An arginine near the C terminus of a soluble inorganic pyrophosphatase from vascular plants (Tracheophyta) marks one end of this binding site, offering both a positive charge and a long side chain to lean on. From there the site runs back along a helix of mixed nonpolar and polar residues to neighbouring loops. The binder is a 94-residue minibinder that faces this surface with its first two helices. Every structure here is computed, and every outcome comes from comparing predicted interfaces rather than from measurement.

Target sequence: MSSLTDAPAKSSGSSHPHPPLNERILSSLSRRSVAAHPWHDLEIGPGAPTIFNCVVEIGKGSKVKYELDKKTGLIKVDRVLYSSVVYPHNYGFIPRTLCEDNDPMDVLVIMQEPILPGCFLRAKAIGLMPMIDQGERDDKIIAVCADDPEYRHYTDIKELPPHRLAEIRRFFEDYKKNENKEVAVEDFLPATEAYKAIQYSMDLYATYIVESLRR

Starting binder: GVTEEELQKMLEFIRIHFGNDEYFKRNHQLLRVIAKVLLKRLEDDPEKKERLLEVLGEAAGYSEYRKEFVEGMKEIMKPDDFERFVEFVEKYAQ

The two are predicted to dock like this:
Amino acid sequence: MSSLTDAPAKSSGSSHPHPPLNERILSSLSRRSVAAHPWHDLEIGPGAPTIFNCVVEIGKGSKVKYELDKKTGLIKVDRVLYSSVVYPHNYGFIPRTLCEDNDPMDVLVIMQEPILPGCFLRAKAIGLMPMIDQGERDDKIIAVCADDPEYRHYTDIKELPPHRLAEIRRFFEDYKKNENKEVAVEDFLPATEAYKAIQYSMDLYATYIVESLRR
Amino acid sequence: GVTEEELQKMLEFIRIHFGNDEYFKRNHQLLRVIAKVLLKRLEDDPEKKERLLEVLGEAAGYSEYRKEFVEGMKEIMKPDDFERFVEFVEKYAQ
């Protein structure tokens, strides 16, 4: 921080680009026990990649697409969906992860109740939904809430009734249909593939921190 | 490779933030993943790697969570690096 100077950004103020990932972690984590920016300040949890904290962006049943504002850390309204369908389960992201599209890893959390945008919960990965959104890889973690007694004993997506998987697939294939956008959902993969994807996204986040420190 | 200036920035980051026990308690999993990345980049530079191992050992040595961190580091370090890292943890745990 500070007087500096020296980099492209001037020391006297907030500048043009979003702060480097490592700089934001440094400034936030040293002062707080509770996250101010949920992507960077909330720990992923000691049980990752199997059980992890996730931040809910969009509650089960919502027609409003909320999303993390990466600059401020707030959850903002992106749009109201054109589609006649609603999000079938709570949806959000895993803190301290990074994907190739520069977003945190997305997760769909199956549980009994809707969760308010901005809240976080403990999730347990049970599978991976490979997805191509307008030509770009955009895989989602399928998880259950670890603290929901109805679901906490699930360990793999194979344990879910087939109609639940069909509902999830149909939602993601259709939710952009009235926007003339194409989404392809591939076959669901088991929990072990979800663990690998989460671990990779954790590694990519750490790599980004290290690269920022080199500058 | 990693220059001296770059290494110094990386070590300073670790010392400042992970030298605090409350911060280490909440963030040692992140430190483990950062260390994994750094150890890979320093695999051909024994002198710089030694300095990283010492800073990691110092951070862990002061912490109530050192056992959890050390166990996790065993899974990501080569055996010789792990032995050296543990020596540093023990040095700073006193």

That arginine is the target's R214. At the start, binder helix 1 lies against it and its neighbours, while helix 2 follows the target helix from M202 to E211 and reaches the target loops at P46 and R96. All mutations are in the binder, and each round is built on and compared with the running best.

## Round 1: E22P and L38E

Both mutations fall in helix 2, where E22 has no lasting contact with the target and L38 rests against the target's V210. The variant is predicted to bind more weakly and is set aside. It cannot be placed reliably on the target. A charge beside nonpolar V210 may be costly, and proline may disturb the helix, but the pair does not separate these effects.

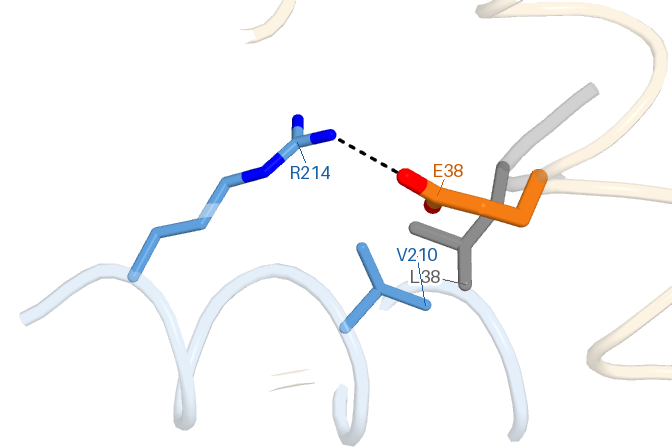
L38E beside target V210 and R214, with the old side chain gray, the new one orange and target residues blue. Here and below, any dashes link polar atoms that lie close in one sampled model; the text goes by what most predictions agree on, which may be fewer bonds.

## Round 2: V33S

V33, midway along helix 2, sits against the target's M202, D203 and A206. Replacing it with serine gives a predicted gain, and S33 is carried forward. The serine only grazes those residues and Q199, and binder L30 loses contact with target R96. The contacts offer no clear explanation, though a small polar side chain plausibly suits the neighbourhood of charged D203 better than valine does.

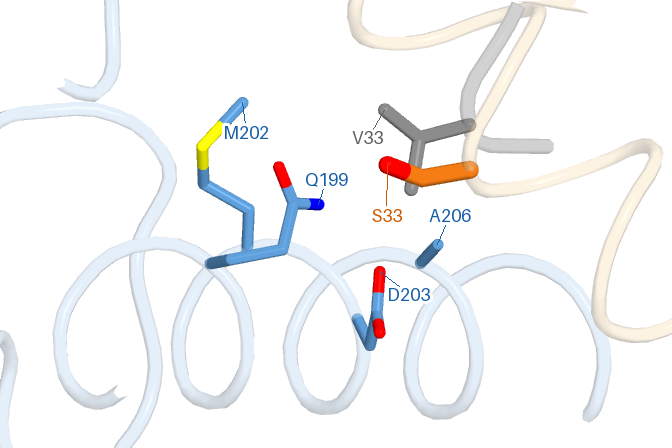
V33S among target Q199, M202, D203 and A206.

## Round 3: K9L

In the running best, K9 of helix 1 lightly brushes the target's L213 and R215. With leucine there, predicted binding is weaker, so lysine stays. L9 keeps only a faint contact with L213. The exposed backbone at the end of the target chain may prefer a long, positive hydrogen-bond donor.

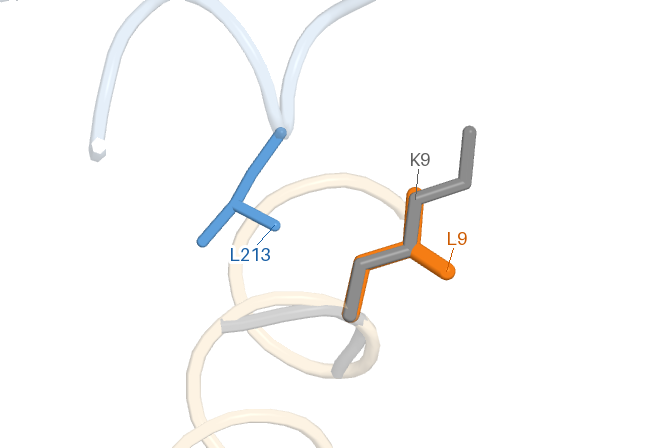
K9L near target L213, with the old binder laid onto the new pose.

## Round 4: E6K and K36L

These mutations replace two salt-bridging residues: E6 of helix 1 pairs with target R214, and K36 of helix 2 with target D203. The result is a large predicted loss, and neither is kept. No dependable pose emerges. Probably K6 repels the arginine while L36 leaves the aspartate without its partner, although the share of each is unknown.

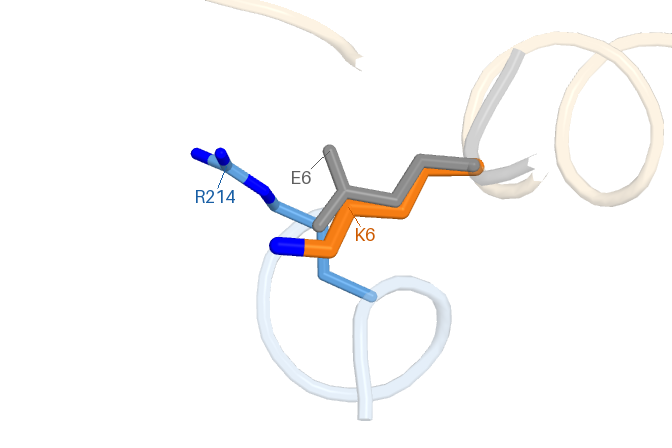
E6K beside target R214, with the variant laid onto the earlier design's pose.

## Round 5: F13I

The ring of F13, in helix 1, lies against the target's I209 and L213. Isoleucine is predicted to be deleterious, and F13 remains. I13 still meets L213 but no longer reaches I209, which suggests that this position needs the reach of the ring as well as its nonpolar character.

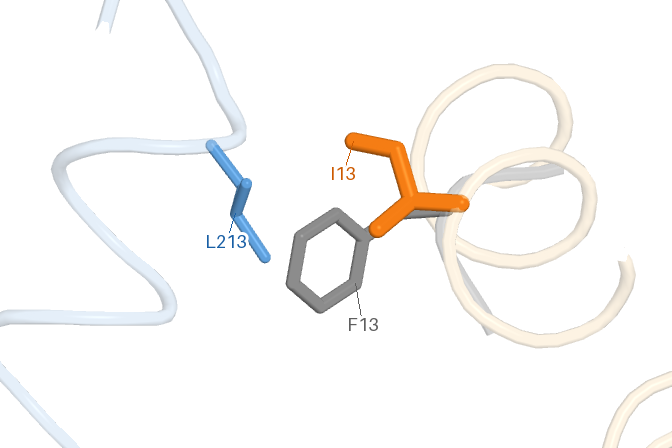
F13I at target L213, with the old binder laid onto the new pose.

## Round 6: L30G and S33F

On adjacent turns of helix 2, L30 contacts target Y205, and S33 skims target Q199, M202, D203 and A206. Predicted binding is far weaker for the double mutant, which is dropped. Its position on the target is uncertain. Glycine likely removes packing and loosens the helix, while phenylalanine may crowd a spot where the helices run close together.

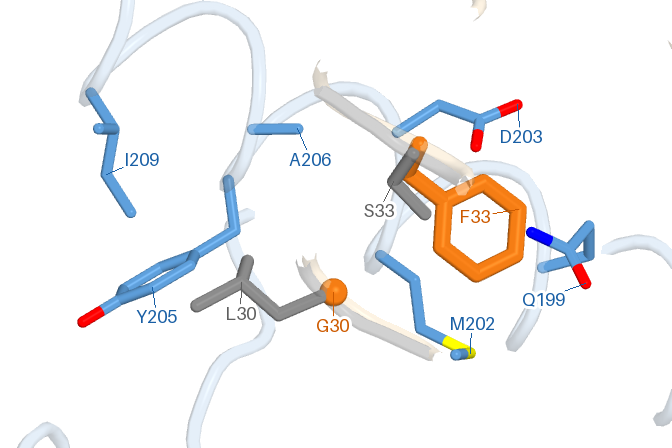
S33F and L30G with target Q199, M202, D203, Y205, A206 and I209, the variant laid onto the earlier design's pose.

## Round 7: M10N and Q29F

M10 of helix 1 nestles among target V210, L213 and R214. Q29 of helix 2 touches target P46 and hydrogen-bonds to the backbone of G45, P46 and A48. Together the mutations bring a predicted loss, leaving the running best unchanged.

N10 retains only L213. F29 lies on target A48 and M202, with a backbone hydrogen bond to E43, and binder L30 regains target R96. These additions apparently fail to repay the lost methionine packing, the lost glutamine hydrogen bonds, or both.

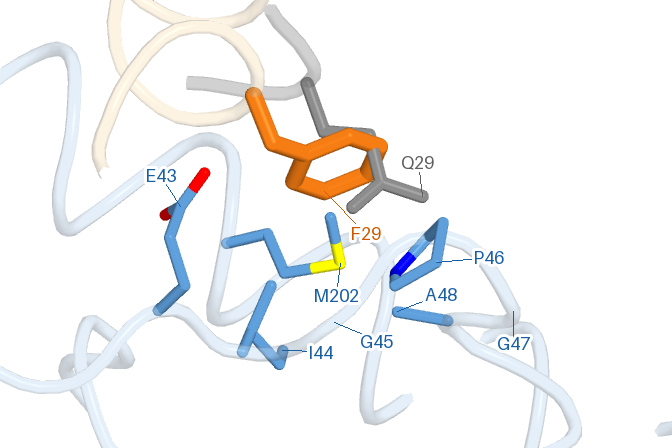
Q29F beside the target loop from E43 to A48 and target M202.

## Round 8: L38K and R41H

L38 covers target V210, while R41, a turn further along helix 2, forms a salt bridge with target E211 but lies near the like charge of R214. This variant is predicted to bind more weakly and is not retained.

H41 makes only glancing contacts, and K38 now puts its own positive charge near R214. A salt bridge appears between binder R26 and target E43. As in round 1, exchanging nonpolar cover of V210 for a charge is a plausible cost, though again it is not tested alone.

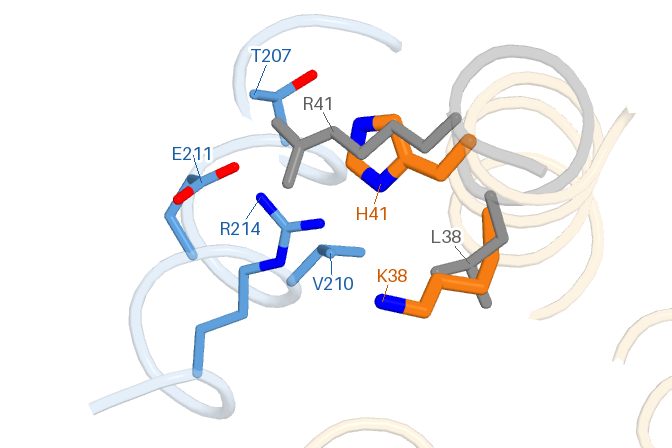
R41H and L38K facing target T207, V210, E211 and R214.

## Round 9: R32L and K36A

R32 of helix 2 has no persistent target partner, whereas K36 lies against target D203 and forms a salt bridge with it. The pair is predicted to be deleterious, so both original residues stay. Neither L32 nor A36 holds a contact with the target. The missing salt bridge is the likeliest cause, consistent with round 4.

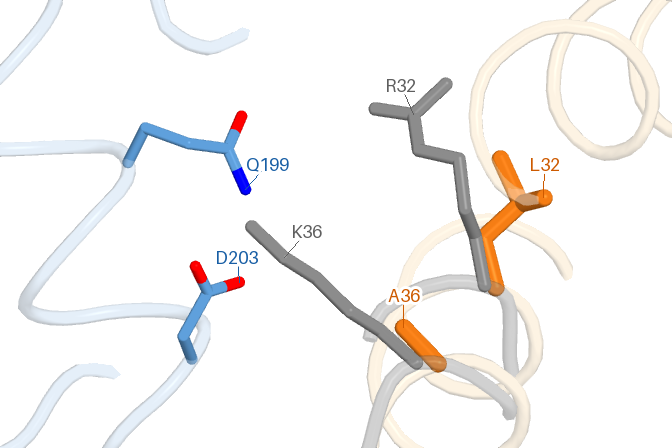
K36A and R32L near target Q199 and D203.

## Round 10: L30Y and L38M

Two leucines of helix 2 change: L30, which touches target Y205, and L38, which touches target V210. Predicted binding is far stronger, and both mutations join S33 in the running best.

Y30 spans target R96 and Y205, while M38 keeps V210. Binder R26 and N27 pick up target E43, and K9 settles against L213. Some contacts go, including binder F13 with L213 and the salt bridge from binder R41 to E211. A broad aromatic ring should suit an arginine and a tyrosine as neighbours, but this round alone cannot divide the credit.

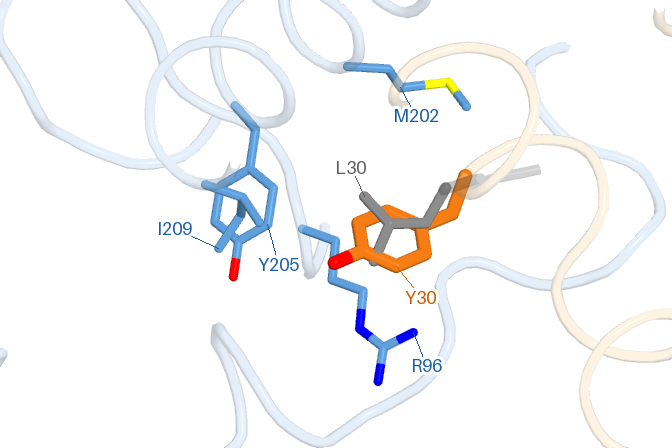
L30Y among target R96, M202, Y205 and I209.

## Round 11: K9R and H28M

K9 now leans on target L213 and hydrogen-bonds to the backbone of R215, and H28 of helix 2 touches target P46. The combination is predicted to be neutral and is not carried forward. R9 bonds to the backbone of both L213 and R215, and binder M10 and F13 add packing, but M28 loses hold of the target. Gains along helix 1 may offset losses along helix 2.

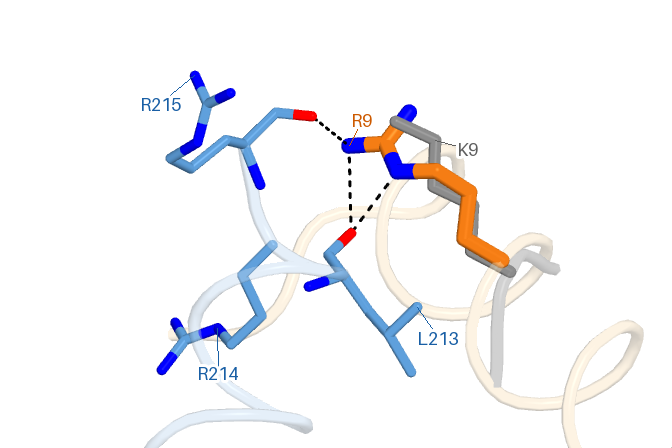
K9R alongside target L213, R214 and R215.

## Round 12: Q29L and S33I

In the running best, Q29 only brushes target P46, A48 and M202, while S33 hydrogen-bonds to target Q199 and D203. Making both nonpolar produces a large predicted loss, and the variant is discarded.

L29 contacts A48 and M202, and I33 contacts M202, D203 and A206, much as valine did. The serine's hydrogen bonds are gone, and binder R26 and N27 no longer lie against target E43. Added nonpolar contact seems a poor substitute for satisfying the polar groups here.

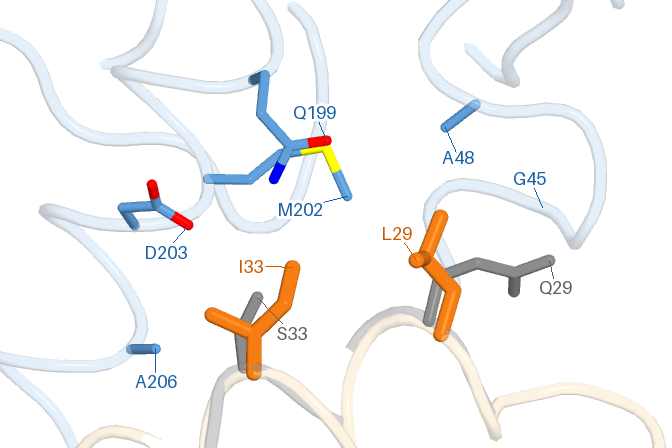
S33I and Q29L with target G45, A48, Q199, M202, D203 and A206, the old binder laid onto the new pose.

## Round 13: M10W and S33Y

Aromatic rings replace M10, now in faint contact with target V210 and L213, and S33, the partner of target Q199 and D203. The variant is predicted to bind more weakly, so the running best stands. W10 sits more fully on V210 and L213, while Y33 lies against M202 and D203 without the serine's hydrogen bonds. Their loss may outweigh anything tryptophan adds.

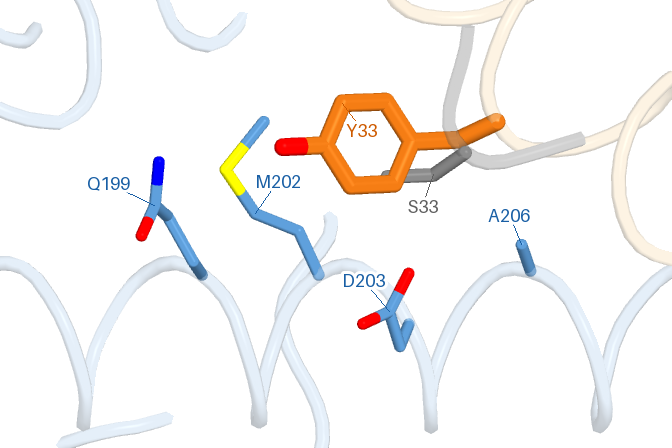
S33Y opposite target Q199, M202, D203 and A206.

## Round 14: K9R and R41L

K9 contacts target L213 and the backbone of R215. R41, no longer paired with target E211, still sits near positive R214. The double mutant is predicted to bind more tightly and becomes the running best.

R9 hydrogen-bonds to the backbone of L213, and L41 just grazes V210, E211 and R214. Binder G1 gains a backbone hydrogen bond to R214, and F13 returns to L213. Because K9R was part of a neutral pair in round 11, relief of charge repulsion at position 41 is an appealing explanation, but neither mutation is isolated.

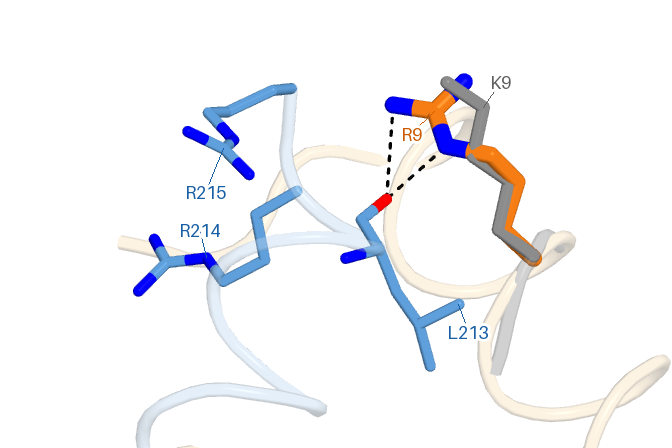
K9R next to target L213, R214 and R215.

## Round 15: Q29W and L41Q

Q29 now rests on target A48, and L41 lies at the fringe of target V210, E211 and R214. These mutations are predicted to be strongly deleterious, and both are dropped. Yet W29 touches target P46, A48 and M202 and hydrogen-bonds to the loop backbone, while Q41 bonds to R214. The contacts do not explain the loss, a reminder that a busier interface need not be a better one.

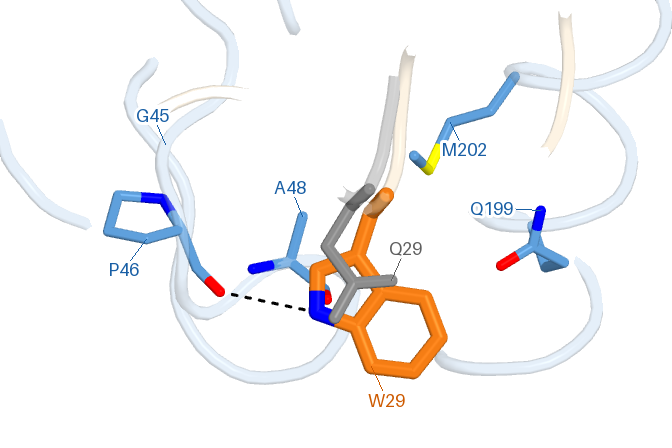
Q29W among target G45, P46, A48, Q199 and M202.

## Round 16: Y30L

This mutation restores the starting leucine in place of Y30, which lies against target R96 and Y205. Predicted binding is weaker, and tyrosine stays. L30 contacts target A206 and I209 instead, and binder I34 loses V210. As a single change, it shows that Y30 contributes in its own right, probably by bridging R96 and Y205.

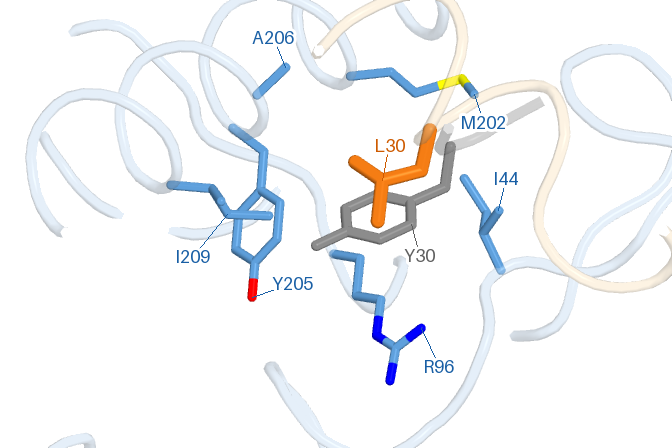
Y30L surrounded by target I44, R96, M202, Y205, A206 and I209.

## Round 17: V37L and L41P

V37 of helix 2 fits against target A206, T207 and V210, while L41 makes only marginal contact near R214. A large predicted loss follows, and neither mutation is kept.

L37 has the same partners as valine, and P41 touches R214. Further away, binder H28 loses target P46, and S33 loses its hydrogen bond to Q199. Proline may distort the helix, or the larger leucine may shift it on the target.

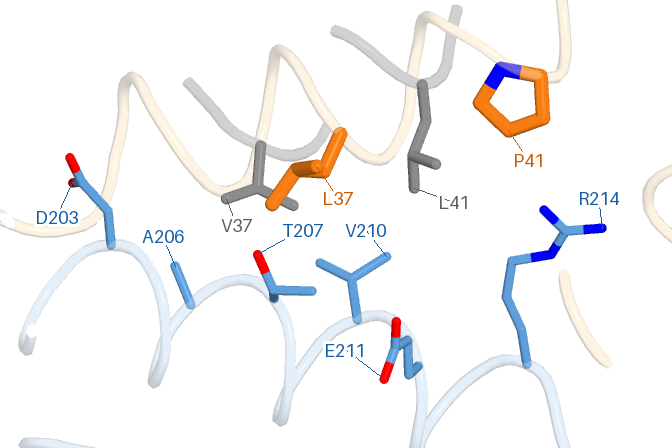
V37L and L41P along target D203, A206, T207, V210, E211 and R214.

## The overall best

The best design is that of round 14. It differs from the start by K9R, L30Y, V33S, L38M and R41L, and is predicted to bind far more tightly.

Final binder: GVTEEELQRMLEFIRIHFGNDEYFKRNHQYLRSIAKVMLKLLEDDPEKKERLLEVLGEAAGYSEYRKEFVEGMKEIMKPDDFERFVEFVEKYAQ

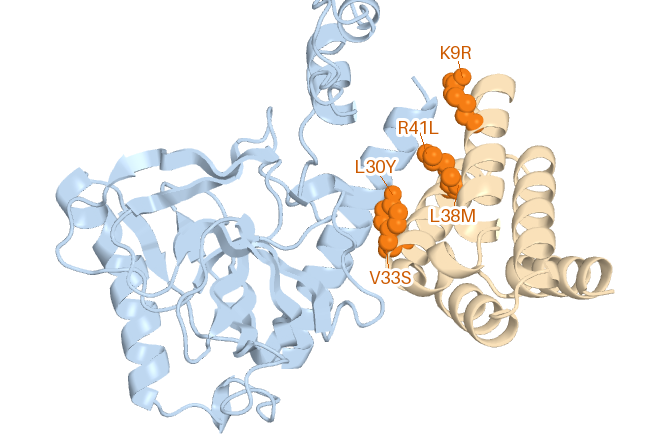
The whole final complex, with the target pale blue, the binder pale orange and side chains that differ from the start as orange spheres.

## What this target wants

The predictions favor a helix 2 whose chemistry changes along with the target surface. Near the loops, they favor tyrosine at binder position 30 against target R96 and Y205, with binder R26 and N27 meeting target E43. In the middle, they favor a small polar serine at 33 for target Q199 and D203, and lysine at 36 to pair with D203. Further along, nonpolar binder I34, V37 and M38 cover the patch around target V210, and the best design has an uncharged leucine at 41 near R214.

On helix 1, the favored residues are glutamate at 6 for target R214, lysine or arginine at 9 for the nearby target backbone, methionine at 10 against R214, and phenylalanine at 13 against L213.

The predictions disfavor leucine at 9 or 30, isoleucine at 13 and valine at 33. On the less certain evidence of paired mutations, they also argue against bulkier residues at 33, nonpolar or aromatic residues at 29, a charge at 38, loss of the salt bridges at 6 and 36, and glycine or proline within helix 2.